# Changing a nanobody at its interface with a BppU N-terminal domain-containing protein

The starting design is a nanobody that lays its CDR3 loop across the target's strands, while CDR1 and CDR2 face a neighbouring, positively charged loop. The target is a BppU N-terminal domain-containing protein, possibly just one domain of it.

Target sequence: MANYEDIVIKQGTDVAIELELINADGSKKDLTNHSVSAMMKRRYQDSANDPMTQAFNSVVVTPPTDGIVTLSLTNTQTDALTTRGRYLYDVELSYTDSAGNSIISRVVEGQIEVSPSVTK

Starting nanobody: EVQLVESGGGLVQPGGSLRLSCAASGGTSISNEMGWFRQAPGKEREFVAAIDLDDGDTAYADSVKGRFTISADNSKNTAYLQMNSLKPEDTAVYYCAKPRSLHDIDWGQGTLVTVSS

A model of the two together, with the target as the first chain:
């Protein structure tokens, strides 16, 4: 089950968000051989082409045994988020298991509040 | 988990009106958006209308613009869909929705709207 996390970002800035993934027992989630993807939308029904829809640049931080991912957006991407309010997002991990199956799990989900820029 | 309770569906003649209500209660996390989707027999569920509970911003499917109006009463956590100038093509089960994230959506049980003469 994915952890629910609300995040705040500022329009017009470069953003980097560090997420630490923790197992239910309190141990760090081992992200060895995992990749990560994350996306945000203003509304559930929005298309990938909507200007308010942004894909994060997302990476597993080395060493992967620390359970850390970084999600980033450029200032151009955050500047495109002109609608005030909360956006929907989630973070997915993918890996190939020992039987060769592609596994996708949603590990973080929630909403992002976008603060408007005053410097323009 | 949020519980969504829809009401107001029924049988109406073409050109008629109905008002749907969706009351939200419960849950540990509630999105700032409420919306309506509909599903006609043999078709996929499609978007109808949505409203942002914080600023009142709305969105509508092209097929309902000018005929349907979404509104909300934040004190009651309730969204309303006023449906005017109804057409047989509007016949569907209407579902209330509150998205929590991109892939986690709370859905109501649905209310049937039938438009026929």
């Amino acid at each position: 089950m994915a952890n629910y996390e609300d995040i705040v970002i500022k329009q017009g800035t470069d953003v980097a968000i560090e997420l630490e993934l923790i197992n239910a027992d309190g141990s760090k989630k081992d992200l060895t051989n995992h990749s990560v993807s994350a996306m945000m939308k203003r509304r559930y029904q929005d298309s990938a082409n909507d200007p308010m829809t942004q894909a994060f640049n997302s990476v597993v931080v080395t060493p992967p045994t620390d359970g850390i991912v970084t999600l980033s957006l450029t200032n151009t991407q955050t500047d495109a988020l002109t609608t005030r309010g909360r956006y929907l997002y989630d973070v997915e991990l993918s890996y190939t298991d020992s039987a060769g199956n592609s596994i996708i799990s949603r590990v973080v989900e929630g909403q992002i509040e976008v603060s408007p820029s005053v410097t323009k | 988990e949020v519980q969504l309770v829809e009401s107001g569906g029924g049988l109406v003649q073409p050109g008629g009106s109905l008002r749907l209500s969706c009351a939200a209660s419960g849950g540990t996390s509630i999105s700032n958006e409420m919306g309506w989707f509909r599903q006609a027999p043999g078709k996929e569920r499609e978007f109808v209308a949505a409203i942002d509970l914080d600023d009142g911003d709305t969105a509508y499917a092209d097929s309902v613009k000018g005929r349907f109006t979404i509104s909300a009463d934040n004190s009651k956590n309730t969204a309303y869909l006023q449906m005017n100038s109804l057409k047989p093509e509007d016949t569907a089960v209407y579902y209330c929705a509150k998205p929590r994230s991109l892939h986690d959506i709370d859905w109501g049980q649905g209310t049937l709207v039938t438009v026929s003469s």

Residues are numbered sequentially, not by an antibody scheme. In CDR3, the binder's L102 rests among the target's strands, and its P99 and I105 lie against target Y44. The binder's E33 (CDR1), D52 and D57 (CDR2) pair with target R42 or R43.

All structures and binding changes here are computed predictions, not experimental observations. Each variant is built from the best design so far, the incumbent, and compared with it.

## D to P at position 52, R to Q at 100, L to T at 102

The binder's D52 forms a salt bridge with target R42, its R100 packs and hydrogen-bonds against target Y4, and its L102 touches target M39, K41 and L88 through D90. The variant is predicted to bind about as well as the incumbent, which stays.

The new proline and glutamine only graze the target. The threonine loses target M39 but hydrogen-bonds to D90, and fresh salt bridges to target R42 and R84 may offset the losses.

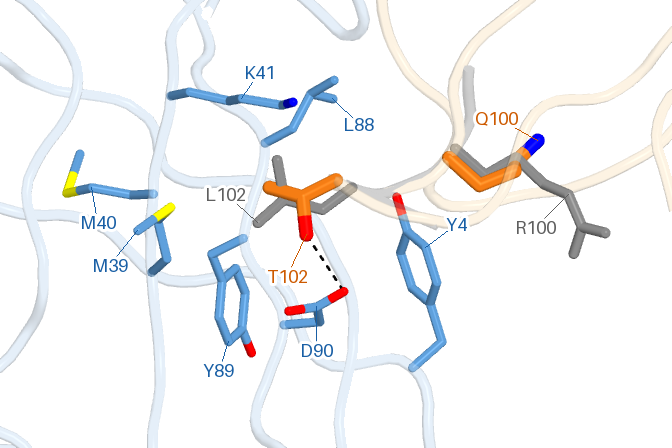
L to T at position 102 and R to Q at 100 near target Y4, K41 and D90, with old side chains gray, new ones orange and target residues blue. Only one of the repeated predictions is pictured each time, with dashes for its possible hydrogen bonds; only those that persist from model to model count as bonds in the text.

## S to N at position 31, P to N at 99

The binder's S31, in CDR1, brushes target Q111, while its P99 packs against target Y44 and L88. With these changes applied, predicted binding weakens greatly.

No reliable pose emerges. Losing proline's rigid, nonpolar ring could unsettle CDR3, though either change may be responsible.

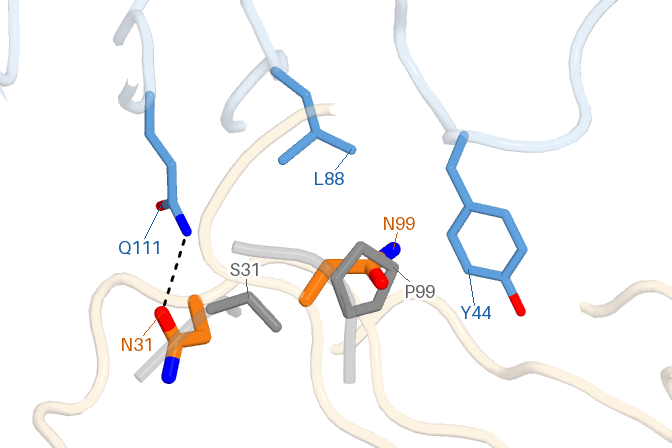
P to N at position 99 and S to N at 31, with target Y44, L88 and Q111.

## P to E at position 99, R to E at 100, S to R at 101

The binder's P99 and R100 lean on target Y44 and Y4, respectively, and its S101 hydrogen-bonds to target E109 beside G110. When you put these changes in, predicted affinity falls sharply.

Again the binder cannot be placed with confidence. Rewriting shape and charge along a closely packed stretch may be too disruptive.

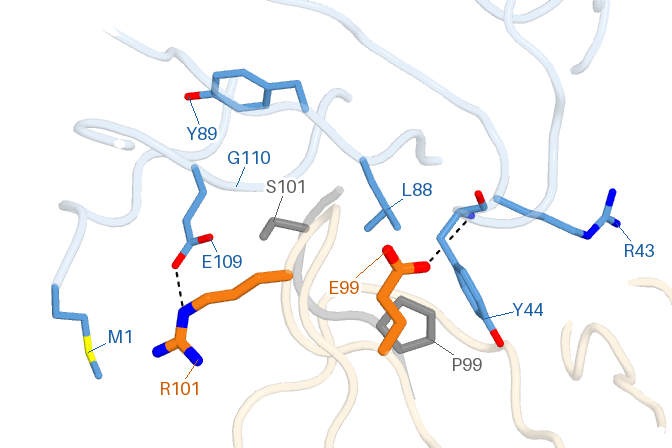
S to R at position 101 and P to E at 99, with target Y44, L88, E109 and G110.

## S to G at position 101, D to Y at 104

The binder's S101 bonds to target E109, whose negative charge also lies near the binder's D104. This variant is predicted to bind more loosely than the incumbent.

Its pose is uncertain, so contacts offer no explanation. Glycine's flexibility and tyrosine's bulk are both suspects.

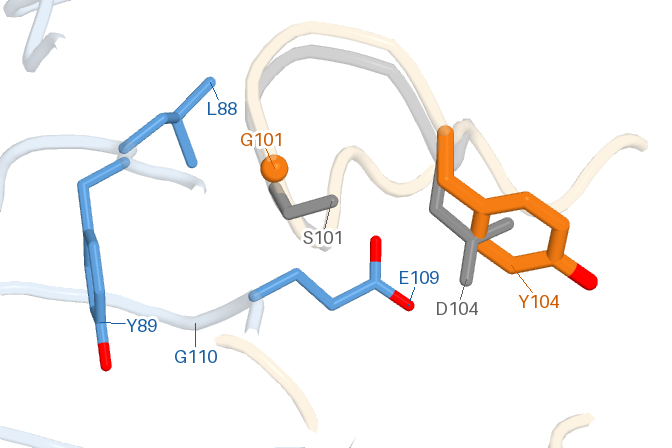
S to G at position 101 and D to Y at 104, with target E109 and G110.

## D to E at position 55, L to Y at 102

The binder's D55, in CDR2, scarcely reaches target R42, and its L102 sits between the strands carrying target K41 and Y89. With both changes applied, binding is expected to strengthen greatly, and this becomes the incumbent.

The longer glutamate forms a salt bridge with target R84. The tyrosine adds packing on target M40, a hydrogen bond to K41 involving backbone, and a backbone-to-backbone bond with Y89. It plausibly seats CDR3 more snugly, although the glutamate may share the credit.

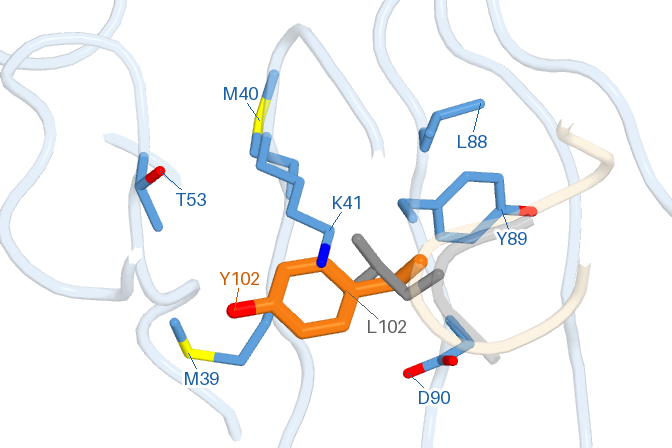
L to Y at position 102, with target M39, M40, K41, Y89 and D90.

## S to A at position 101, D to N at 104

The binder's S101 hydrogen-bonds to target E109. Its D104 now pairs with target R106 but remains close to E109. When you make these changes, predicted affinity rises, and both are carried forward.

Alanine keeps the packing on target E109 and G110, while asparagine takes over hydrogen bonding to E109. Replacing a repelling charge with a neutral donor probably outweighs the lost salt bridge.

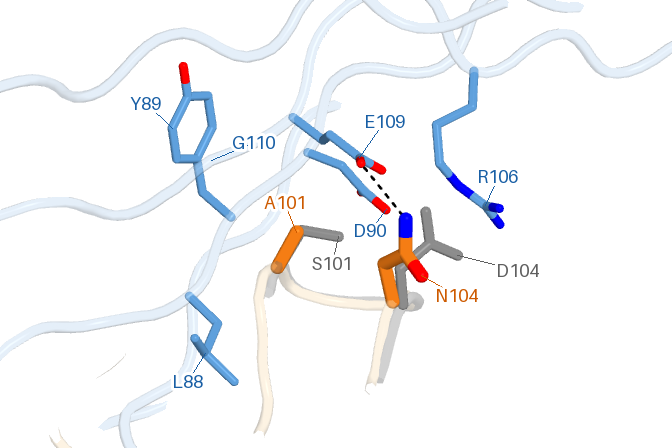
S to A at position 101 and D to N at 104, with target R106, E109 and G110.

## A to S at position 101, Y to L at 102, H to R at 103

The binder's A101 rests on target E109 and G110, its Y102 bonds to target K41 and Y89, and its H103 to target D90 and R106. The variant is predicted to bind far more loosely.

Serine regains its bond to target E109, but leucine loses the tyrosine's hydrogen bonds and its contact with target M40. Arginine pairs with target D90 and E92 yet approaches the positive R106. Lost anchoring and repulsion could both contribute.

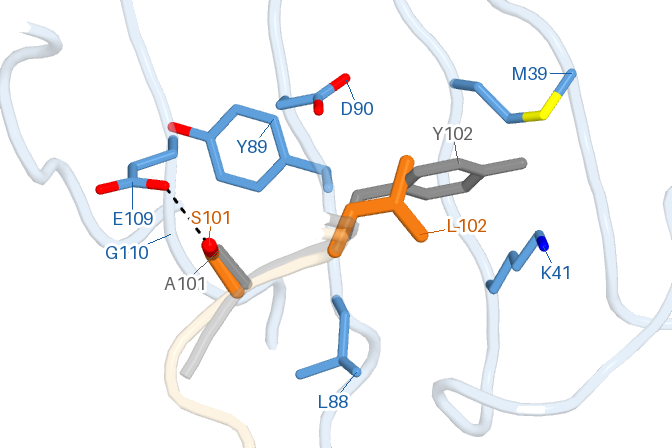
Y to L at position 102 and A to S at 101, with target K41, Y89 and E109.

## E to F at position 33, N to T at 104

The binder's E33 forms salt bridges with target R42 and R43, and its N104 packs and bonds against target E109. Once these changes are applied, modelled binding weakens markedly.

Threonine keeps the hydrogen bond but not the packing. Phenylalanine touches both target arginines without balancing their charge, and CDR2 loses salt bridges too. Poorer charge pairing is a likely cause.

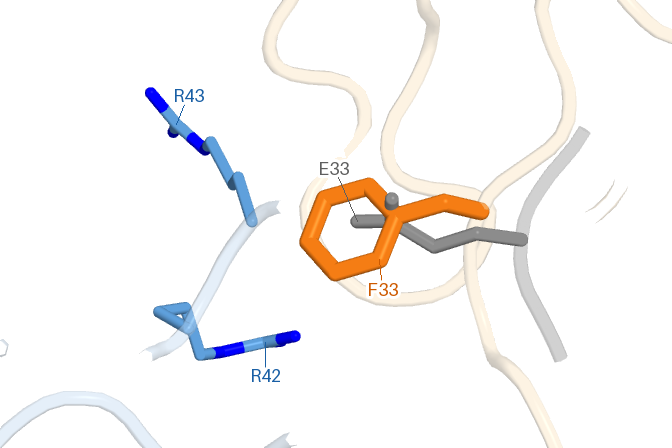
E to F at position 33, with target R42 and R43.

## S to V at position 31, E to R at 33

The binder's S31 lies lightly against target Q111, and its E33 pairs with target R42 and R43. When you introduce these changes, predicted affinity drops steeply.

There is no dependable pose to inspect, but an arginine facing the target's arginines would plausibly be repelled.

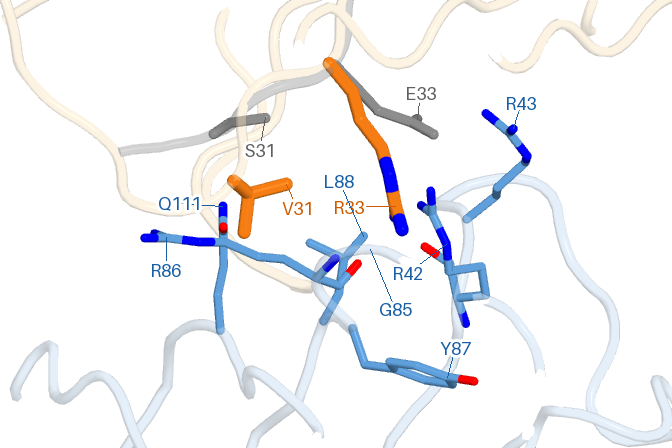
E to R at position 33 and S to V at 31, overlaid on the incumbent's pose, with target R42, R43 and Q111.

## I to K at position 30, I to V at 105

The binder's I30, in CDR1, touches target Y4 and has a backbone hydrogen bond with R86. Its I105 packs on target Y44. Predicted binding is on par with the incumbent, so neither change is kept.

Lysine trades those contacts for a salt bridge with target D6, apparently an even exchange, and the smaller valine still reaches target Y44.

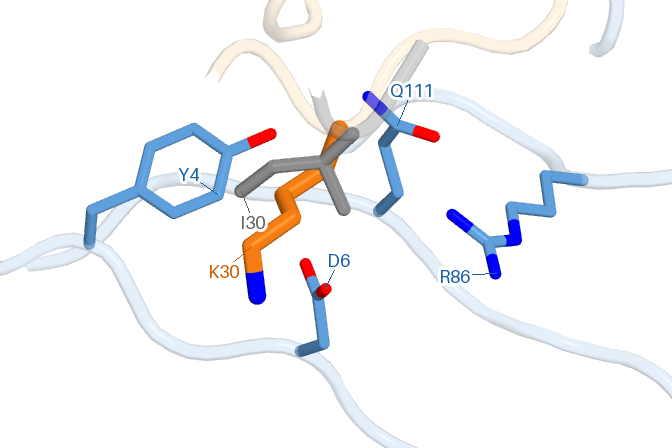
I to K at position 30, with target Y4, D6 and R86.

## A to S at position 59, Y to P at 102

The binder's A59, in CDR2, packs on target R43, while its Y102 bonds to target K41 and Y89. With these changes applied, binding is expected to weaken substantially.

Serine instead hydrogen-bonds to target Q45. Proline, which has no backbone NH to donate, loses the tyrosine's bonds and misses target M40. That probably costs the most, though salt bridges to target R42 and R84 also disappear.

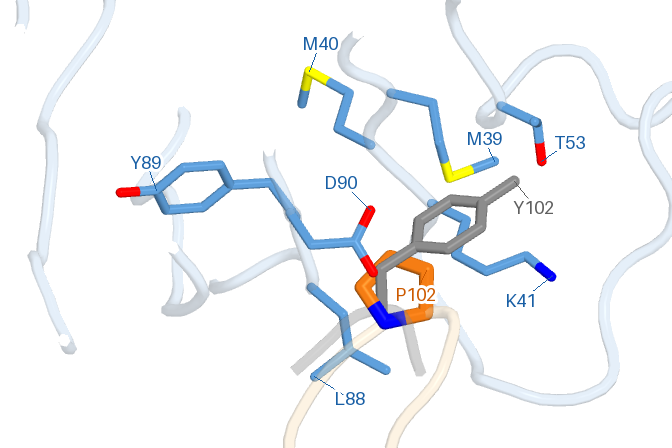
Y to P at position 102, with target M40, K41 and Y89.

## E to D at position 55, Y to L at 102, N to R at 104

The binder's E55 pairs with target R84, its Y102 spans target M39 through K41 and L88 through D90, and its N104 bonds to target E109. When you make these changes, computed affinity falls a long way.

Aspartate preserves the salt bridge, while arginine merely packs on target E109. Leucine again lacks the tyrosine's hydrogen bonds and reach, a likely part of the decline.

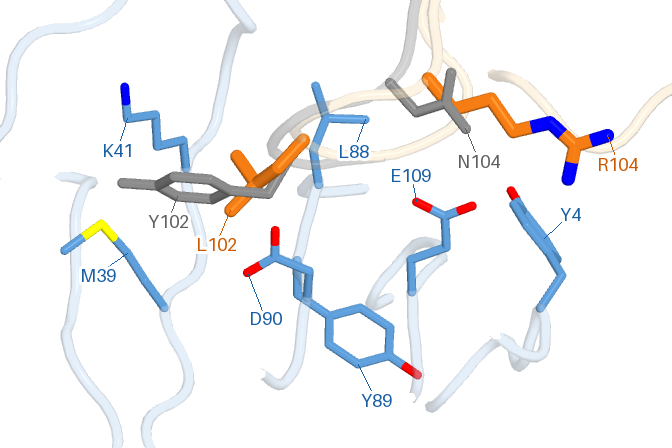
Y to L at position 102 and N to R at 104, with target K41, Y89 and E109.

## D to L at position 52, R to K at 100

The binder's D52 pairs with target R42. Its R100 has backbone hydrogen bonds with target Y4 and Q111 and a salt bridge with E109. The variant is predicted to match the incumbent, which remains in place.

Leucine packs against target R42 and R43, and lysine holds on only to target Y4. The binder's E33 exchanges its salt bridges for a bond to the backbone of target Y44. The contacts do not clearly explain why so much lost charge pairing is tolerated.

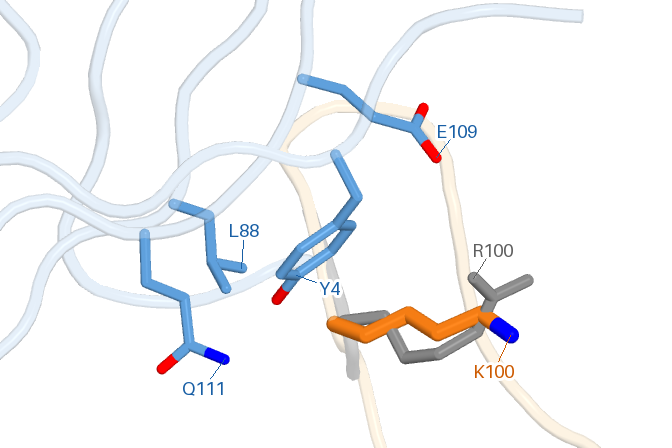
R to K at position 100, with target Y4, E109 and Q111.

## I to L at position 30, D to R at 57, Y to R at 102

The binder's I30 contacts target Y4 and R86, its D57 pairs with target R42 and R43, and its Y102 packs beside target K41. With these changes applied, predicted binding becomes much weaker.

Leucine barely meets target R86. The binder's R102 keeps the backbone bond with target Y89 and pairs with D90, but sits near K41, while its R57 faces target R43. Repulsion at both sites may be to blame.

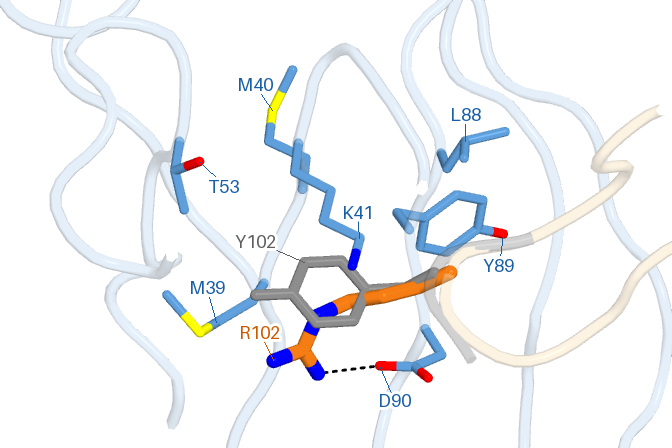
Y to R at position 102, with target K41, Y89 and D90.

## N to G at position 32, D to K at 54, R to K at 100

The binder's N32, in CDR1, grazes target R86, and its D54, in CDR2, has no lasting contact. Its R100 engages target Y4, E109 and Q111. When you put these changes in, predicted affinity rises, giving a new incumbent.

Glycine makes only light contact, and the binder's K100 keeps the bonds to target Y4 and Q111 but lets go of E109. Its K54 forms a salt bridge with target E113. That is the likeliest source of the gain, though it is not tested alone, and the binder's E55 now loses its pairing with target R84 and lies near E113.

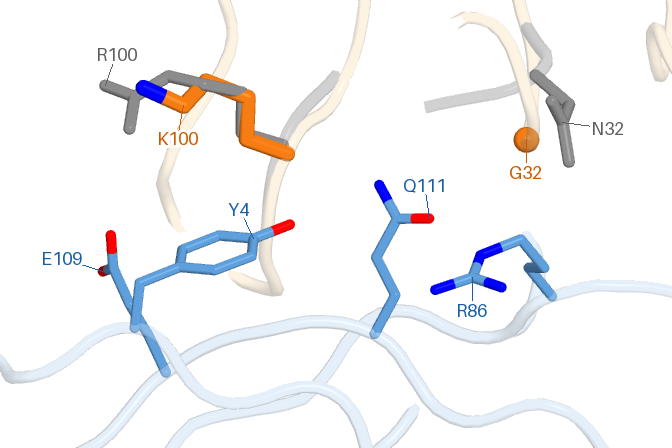
R to K at position 100 and N to G at 32, with target Y4, R86, E109 and Q111.

## G to S at position 32, Y to F at 102, I to W at 105

The binder's G32 skims target R86 and Q111, its Y102 bonds to target K41 and Y89, and its I105 touches target Y44. The variant is predicted to bind far less tightly.

No trustworthy pose results. The missing tyrosine hydroxyl might matter, but so might crowding by tryptophan or the loss of glycine's flexibility.

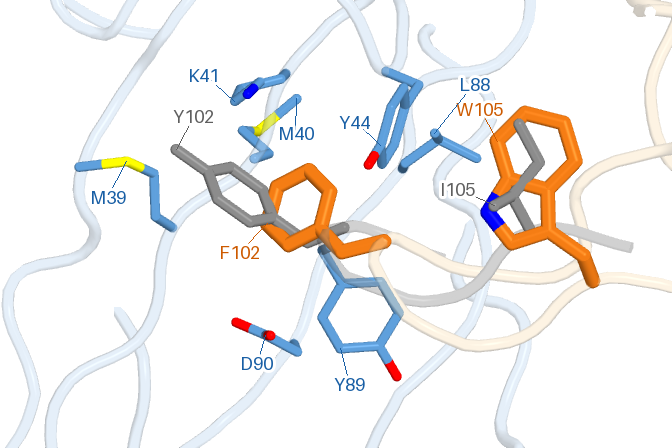
Y to F at position 102 and I to W at 105, with target K41, Y44 and Y89.

## A to S at position 101, Y to I at 102

The binder's A101 packs on target E109 and G110, and its Y102 reaches target M40 and bonds to K41 and Y89. With both changes applied, binding is expected to weaken considerably.

Serine adds a bond to target E109. Isoleucine keeps most of the packing but loses target M40 and the hydrogen bonds, suggesting that nonpolar contact alone is a poor substitute.

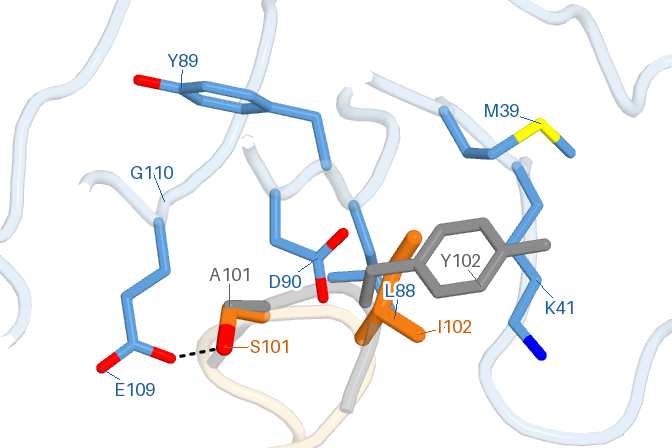
Y to I at position 102 and A to S at 101, with target K41, Y89 and E109.

## The best design and what the target favors

The best design carries N to G at position 32, D to K at 54, D to E at 55, R to K at 100, S to A at 101, L to Y at 102 and D to N at 104. It is predicted to bind far better than the start, with a confidently modelled interface.

Final nanobody: EVQLVESGGGLVQPGGSLRLSCAASGGTSISGEMGWFRQAPGKEREFVAAIDLKEGDTAYADSVKGRFTISADNSKNTAYLQMNSLKPEDTAVYYCAKPKAYHNIDWGQGTLVTVSS

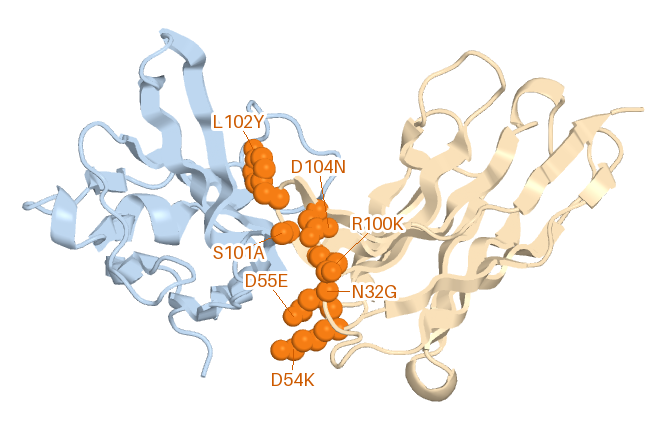
The whole final complex, with the target pale blue, the binder pale orange and side chains that differ from the start as orange spheres.

The predictions favor tyrosine at binder position 102, against the target's M39 to K41 and L88 to D90 strands. Every variant replacing it fares far worse, although each carries other changes. Around it, they favor proline at 99, a small residue at 101, histidine at 103 for target D90 and R106, and a neutral hydrogen-bond donor at 104 for target E109. A modest nonpolar side chain at 105 suits target Y44.

Outside CDR3, the predictions favor acids at binder positions 33 and 57 facing target R42 and R43, and probably lysine at 54 for target E113. Positions 30, 52 and 100 appear more forgiving. They argue against positive charge facing the target's R42, R43 or K41, and against giving up the tyrosine's close fit, even for a new salt bridge.